# A helical minibinder against a PIN domain protein

The surface that this binder covered was a patch of aromatic and aliphatic side chains, mostly on helices, with charged residues around its rim. It belonged to a PIN domain-containing protein from Candidatus Gottesmanbacteria. All structures and binding effects here were model predictions, and experiments might show something different.

Target sequence: MRIVSDTSILIDFLRTKLPEESIYYKLIQENYLIISIITVAELFSGKSAQTKKGKEKLNDLFKGIEIRIPYMEDAVRAGEIRYKHQLSMADAMVAALALKLNLPLVTLDQKSFERIKSLDIFPLHGL

Starting binder, 65 residues: MSERIKALHEVFAEKVRRKARRSGDEAIAEARISNFKFIASARIESGRSDSDIAALLQRMIERAD

Predicted complex (target, then binder):
Amino acid sequence: MRIVSDTSILIDFLRTKLPEESIYYKLIQENYLIISIITVAELFSGKSAQTKKGKEKLNDLFKGIEIRIPYMEDAVRAGEIRYKHQLSMADAMVAALALKLNLPLVTLDQKSFERIKSLDIFPLHGL
Amino acid sequence: MSERIKALHEVFAEKVRRKARRSGDEAIAEARISNFKFIASARIESGRSDSDIAALLQRMIERAD
């Protein structure tokens, strides 16, 4: 199944000691992840990503993920979502992507997104 | 990596690439192959038995459509 992910899923993976215990590891067994380019920017803003080894780890992670770059209309939609729902710009960009693709969003921060009526939230229970 | 697990990688890669040739989704196939390799490597690093790893990988092949 194709699903859109926010930064929280990938941060969980990067911080989990045993990779097979991460939500990301469980998701990719049956699912294909799509992220916004803004999620890439957020991950590279971390202290661990400031090293050559940290950059290589992120680049390896992205080999299994589809990265989407927004067009002008996507940025406009994200601005409207941010204004309406009081989201961060990053969360608004991710929500706009999921709505554009008509795909569910997987996140550890479901409360942040549940106010968006038309957005399907991918269930984490049963993982 | 055992020869059995190497063979499962080739089976998976062929299955998803064949589907991608029909749909034009070659980037998705390569991403799925990368994820398959990652799952296998993580299980090897965790010290899972060869048969446990093979069983998981076989299920992924069966579900790959």

The binder's second helix made most of the initial contact. Its Phe38, Ile39 and Ala42 covered target Phe13, Tyr25 and Ile28, while its Arg43 and Arg48 paired with target Glu20. Each design was built from, and compared with, the best so far, which we call the reference.

## S34T and R43V

With S34T and R43V, the binder was predicted to bind more weakly. Binder Ser34 had rested against target Lys63, and Arg43 had formed a salt bridge with Glu20 and a hydrogen bond to Tyr25. Both replacements were beta-branched, a shape that helices accommodate poorly, but no reliable pose emerged to test that explanation.

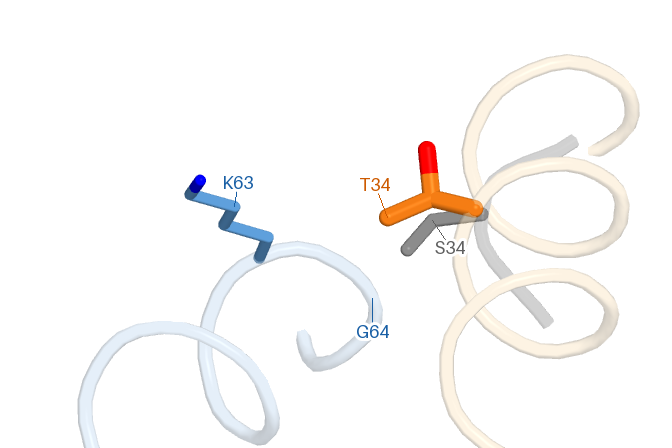
S34T near target Lys63 and Gly64, with the old side chain gray, the new one orange and target residues blue. These views use one predicted model apiece and draw its polar contacts as dashes; some don't hold up in repeat predictions, and the text doesn't count them.

## A27K and A42S

The pair A27K and A42S was expected to enhance affinity. On helix 2, position 27 had no lasting target contact before or after, and Ser42 lay against target Tyr25 as alanine had. The contacts left the gain unexplained. Both substitutions entered the reference.

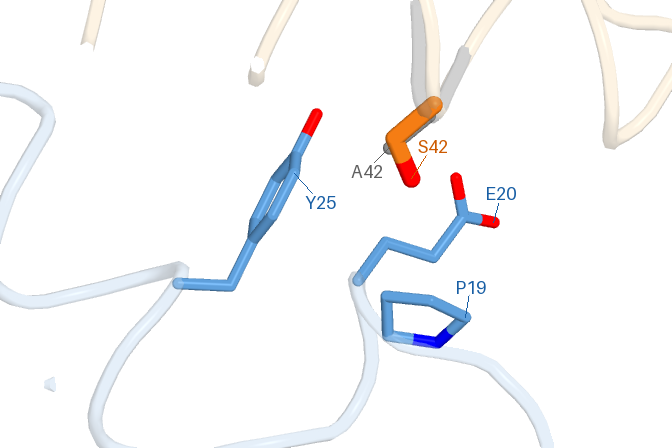
A42S beside target Pro19, Glu20 and Tyr25.

## A31H and R63H

Together, A31H and R63H were predicted to be severely damaging, and the binder could no longer be placed with confidence. Its Ala31 had nestled against target Tyr32 and Gly64, and its Arg63, on helix 3, had paired with Glu30. Histidine might have crowded the first site or, being shorter and mostly neutral, lost the salt bridge at the second.

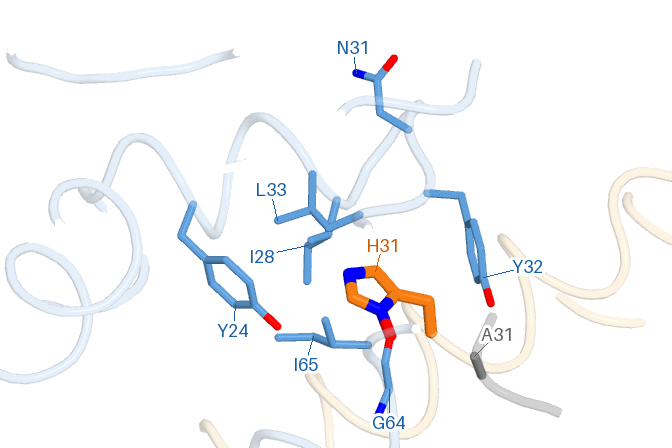
A31H among target residues including Ile28, Tyr32 and Gly64.

## F38W

The F38W design was predicted to bind more weakly. Tryptophan kept the phenylalanine's contacts with target Phe13, Tyr25 and Ile28 and added Pro19, but binder Ile39 lost a backbone hydrogen bond to Tyr25. The larger ring may have disturbed its neighbor's fit.

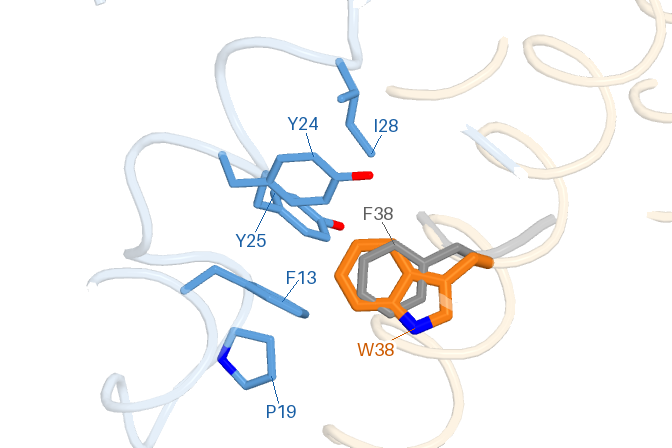
F38W with target Phe13, Pro19, Tyr24, Tyr25 and Ile28.

## F38L and M60F

Combining F38L with M60F was expected to reduce affinity sharply, and left the pose uncertain. Leucine removed the binder's aromatic ring from target Phe13, Tyr25 and Ile28, while phenylalanine replaced a flexible helix 3 methionine beside Gln29. Either could have spoiled the fit.

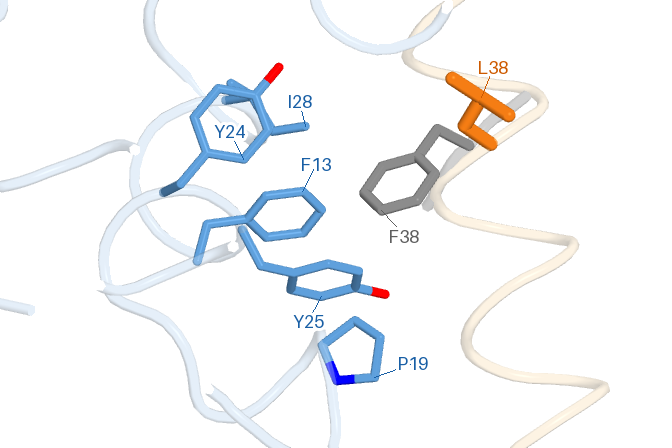
F38L laid onto the earlier pose, near target Phe13, Tyr25 and Ile28.

## A31Q and M60N

A design carrying A31Q and M60N was predicted to bind far more weakly, with no dependable placement. Glutamine added bulk where binder Ala31 had met target Tyr32 and Gly64, and asparagine shortened the side chain facing Gln29. Position 31 may have needed to stay small, though neither of its substitutions had been tested alone.

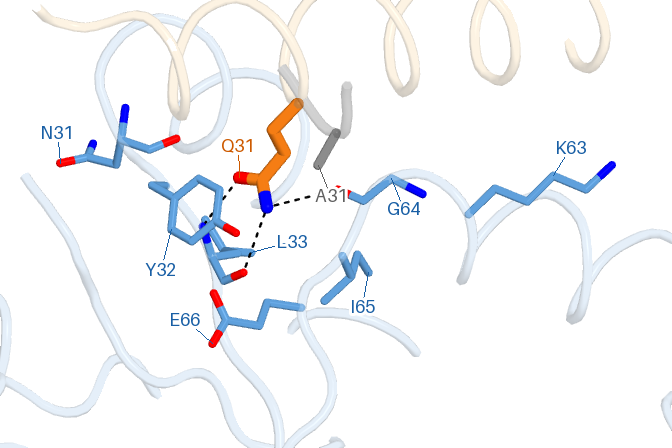
A31Q near target Tyr32, Lys63, Gly64 and Glu66.

## S46E and L56F

S46E with L56F was predicted to be highly damaging. Binder Ser46, on helix 2, had only grazed target Glu20, and Leu56, on helix 3, had brushed Tyr25 and Gln29. Repulsion between glutamates or crowding by the new ring was plausible, but the pose was too uncertain to decide.

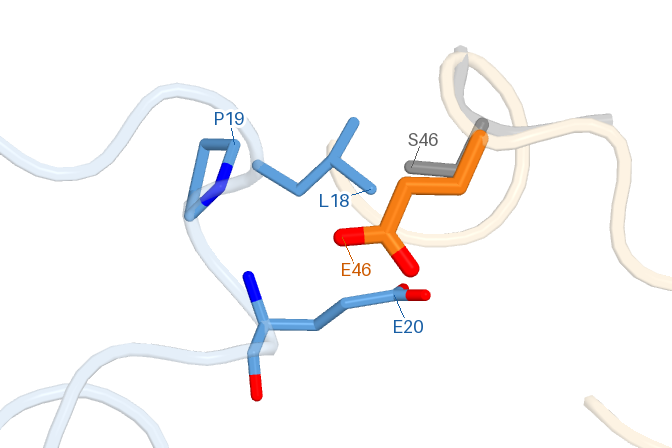
S46E laid onto the earlier pose, beside target Leu18, Pro19 and Glu20.

## S42W

On its own, S42W was expected to reduce affinity. Serine had touched target Tyr25, whereas tryptophan met Phe13, Thr16 and Pro19 in a shifted pose. Binder Lys27, Asn35 and Phe38 gained contacts with Glu66, Tyr24 and Lys57, respectively. However, Phe38 left Tyr25 and Ile28, and Ile39 lost its backbone hydrogen bond. The bulky ring apparently cost more than it brought.

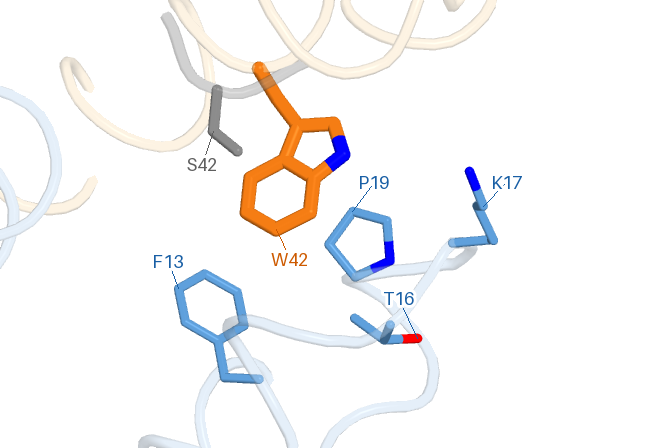
S42W with target Phe13, Thr16, Lys17 and Pro19, the old binder laid onto the new pose.

## N35M and S42M

With N35M and S42M, the design was predicted to bind more weakly. Binder Asn35 had touched target Ile28 and hydrogen-bonded to the Gly64 backbone. In a different pose, Met35 lay among Phe13, Tyr24, Tyr25 and Ile28, and Met42 faced Pro19 instead of Tyr25. Either the lost hydrogen bond or the added bulk could have mattered.

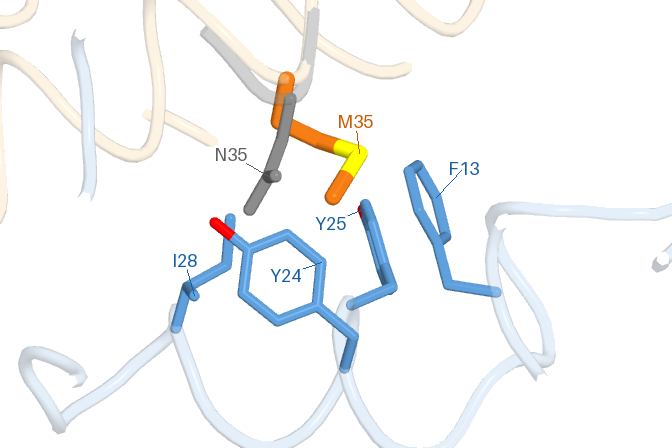
N35M with target Phe13, Tyr24, Tyr25 and Ile28, the old binder laid onto the new pose.

## R43K

The conservative substitution R43K was expected to reduce affinity. Lysine preserved the salt bridge with target Glu20 and still touched Tyr25, but lacked arginine's hydrogen bond to it. Binder Ser46 gained a hydrogen bond to Glu20. Keeping the charge was evidently not enough.

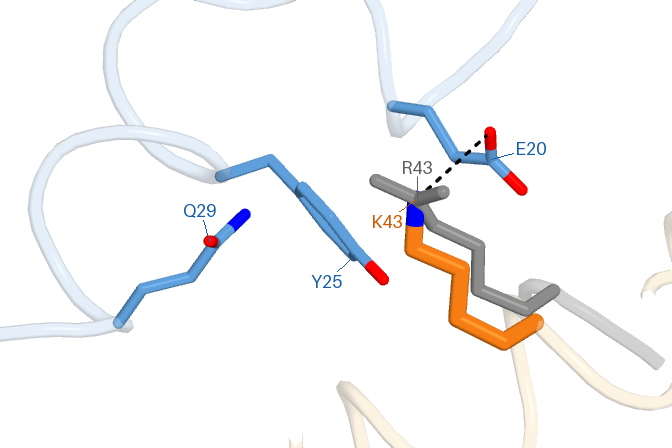
R43K beside target Glu20, Tyr25 and Gln29.

## I39S and R48K

The combination of I39S and R48K was predicted to bind much more weakly, and no convincing pose remained. Binder Ile39 had sat against target Tyr25, Ile28 and Gln29, and Arg48, in the loop after helix 2, had paired with Glu20. Serine's lack of hydrophobic bulk was a likely cause, although lysine's share was unknown.

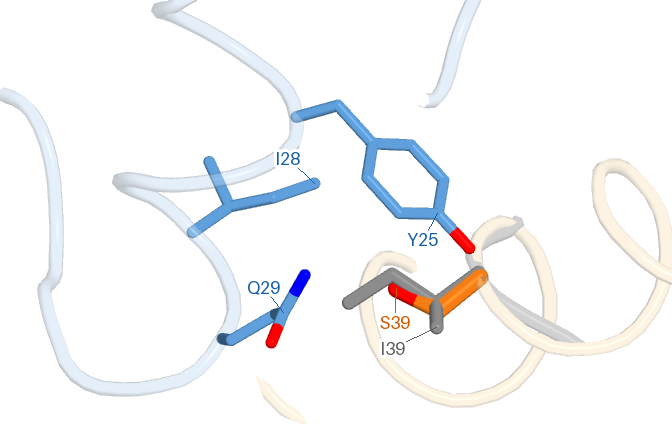
I39S laid onto the earlier pose, near target Tyr25, Ile28 and Gln29.

## R63Y

R63Y alone was predicted to be severely damaging, leaving the binder's placement unresolved. Arginine had lain along target Glu30 and formed a salt bridge that tyrosine could not supply. Like the earlier histidine design, this suggested that a long, positive side chain helped anchor helix 3.

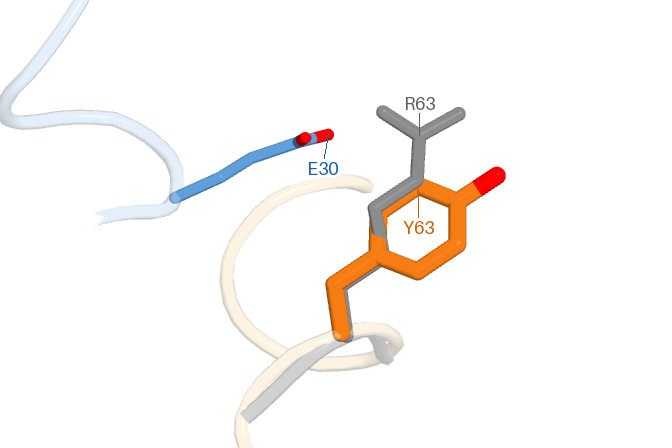
R63Y laid onto the earlier pose, beside target Glu30.

## S46A

S46A was predicted to be tolerated, with essentially no change in affinity. Both serine and alanine merely skimmed target Glu20, so the hydroxyl seemed to contribute little. The reference kept its serine.

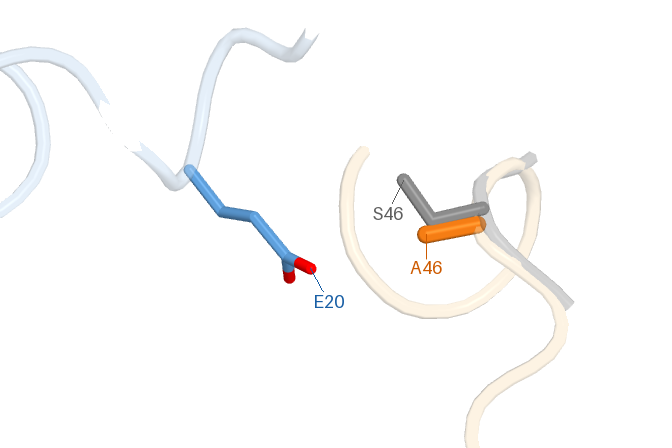
S46A beside target Glu20.

## R43M

With R43M, the design was predicted to bind far more tightly. Methionine gave up arginine's bonds to target Glu20 and Tyr25 and settled against Pro19 as the pose shifted. Binder Lys27 gained a salt bridge with Glu66, Asn35 exchanged its hydrogen bond to Gly64 for one to Tyr24, and Phe38 moved from Tyr25 and Ile28 to Tyr24.

Some of these changes had also accompanied S42W, so they could not alone explain the gain. A long, uncharged side chain probably suited the proline ring better than charged lysine or short valine would. This design became the reference.

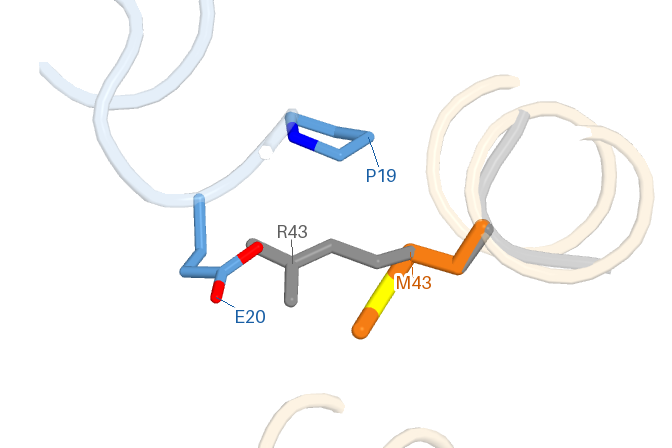
R43M with target Pro19 and Glu20, the old binder laid onto the new pose.

## S46A and L56T

Paired with L56T, S46A was predicted to be advantageous. Binder Ser46 had been grazing target Thr16, Lys17 and Pro19, and alanine made firmer contact with Lys17 and Pro19. Thr56 kept leucine's contacts with Glu20 and Tyr25. Binder Ser42, Met43 and Arg48 also gained contacts with Pro19, Glu20 and Leu18, respectively.

The smaller side chains may have let the binder settle closer. S46A had been neutral alone, but in another pose, so neither substitution could take the credit. Both were carried forward.

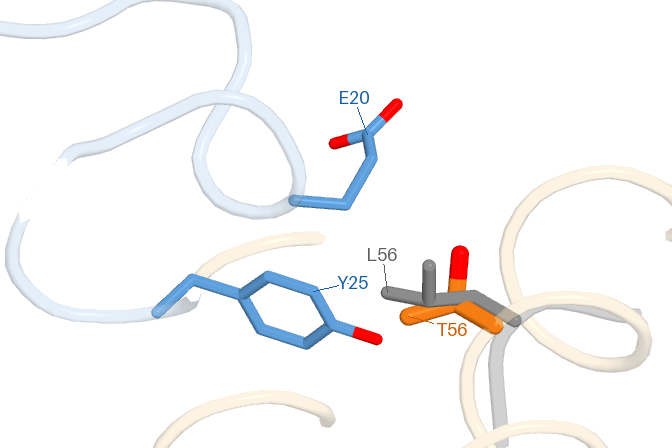
L56T beside target Glu20 and Tyr25.

## N35F

The N35F substitution was expected to reduce affinity greatly. Phenylalanine touched target Phe13, Tyr24, Tyr25 and Ile28, but could not make asparagine's hydrogen bond to Tyr24. Binder Arg32 gained a hydrogen bond to the Gln29 backbone and Ile39 reached Pro19, yet Phe38 lost Tyr24, and Ile39 lost Tyr24 and Ile28. The new ring seemed to displace its neighbors.

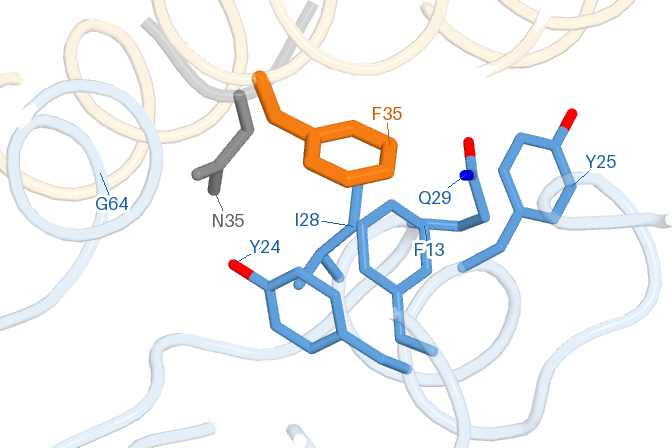
N35F among target residues including Phe13, Tyr24, Tyr25 and Ile28.

## E14R and T56V

E14R and T56V together were predicted to be tolerated, leaving affinity about level. Position 14, on helix 1, had no persistent target contact with either charge. Valine touched target Glu20 and Tyr25 as threonine had, suggesting that the hydroxyl was dispensable. Binder Ala46 lost contact with Pro19, and Arg48 with Leu18 and Pro19. The reference stayed unchanged.

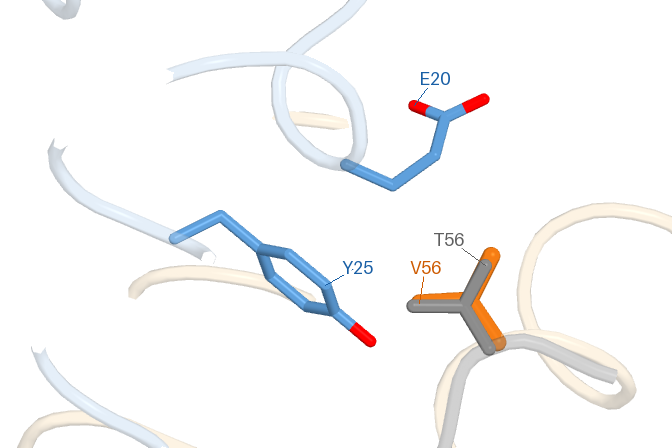
T56V beside target Glu20 and Tyr25.

## What the predictions favored

The best design carried A27K, A42S, R43M, S46A and L56T. It had a confidently modelled interface and was predicted to bind far more tightly than the starting binder.

Final sequence: MSERIKALHEVFAEKVRRKARRSGDEKIAEARISNFKFIASSMIEAGRSDSDIAATLQRMIERAD

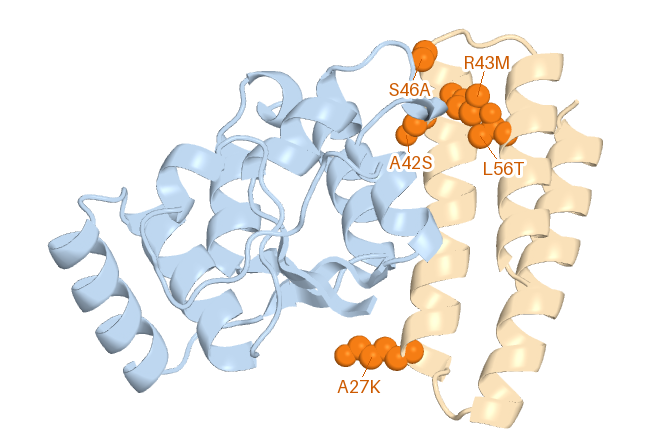
The final complex, with the target pale blue, the binder pale orange and the side chains that differ from the start shown as orange spheres.

At the center, the predictions favored hydrophobic side chains of the right size. Binder Phe38 covered target Phe13, Tyr24 and Leu61, and Ile39 met Phe13, Tyr24, Tyr25 and Ile28. Beside them, a compact, polar Asn35 hydrogen-bonded to Tyr24. Around target Pro19, the preferred arrangement was a flexible, nonpolar Met43 with small residues at binder positions 42 and 46.

At the rim, binder Glu45 paired with target Lys57 and Arg48 with Glu20. Ala31 stayed small against Tyr32 and Gly64. On helix 3, threonine or valine served at position 56, and Met60 and Arg63 lay against target Gln29, although the case for Arg63 came from the earlier pose.

The predictions argued against large hydrophobic residues at positions 35 and 42, tryptophan at 38, lysine at 43 and tyrosine at 63. With less certainty, since these substitutions came in pairs, they also discouraged enlarging Ala31 or shrinking Phe38 and Ile39.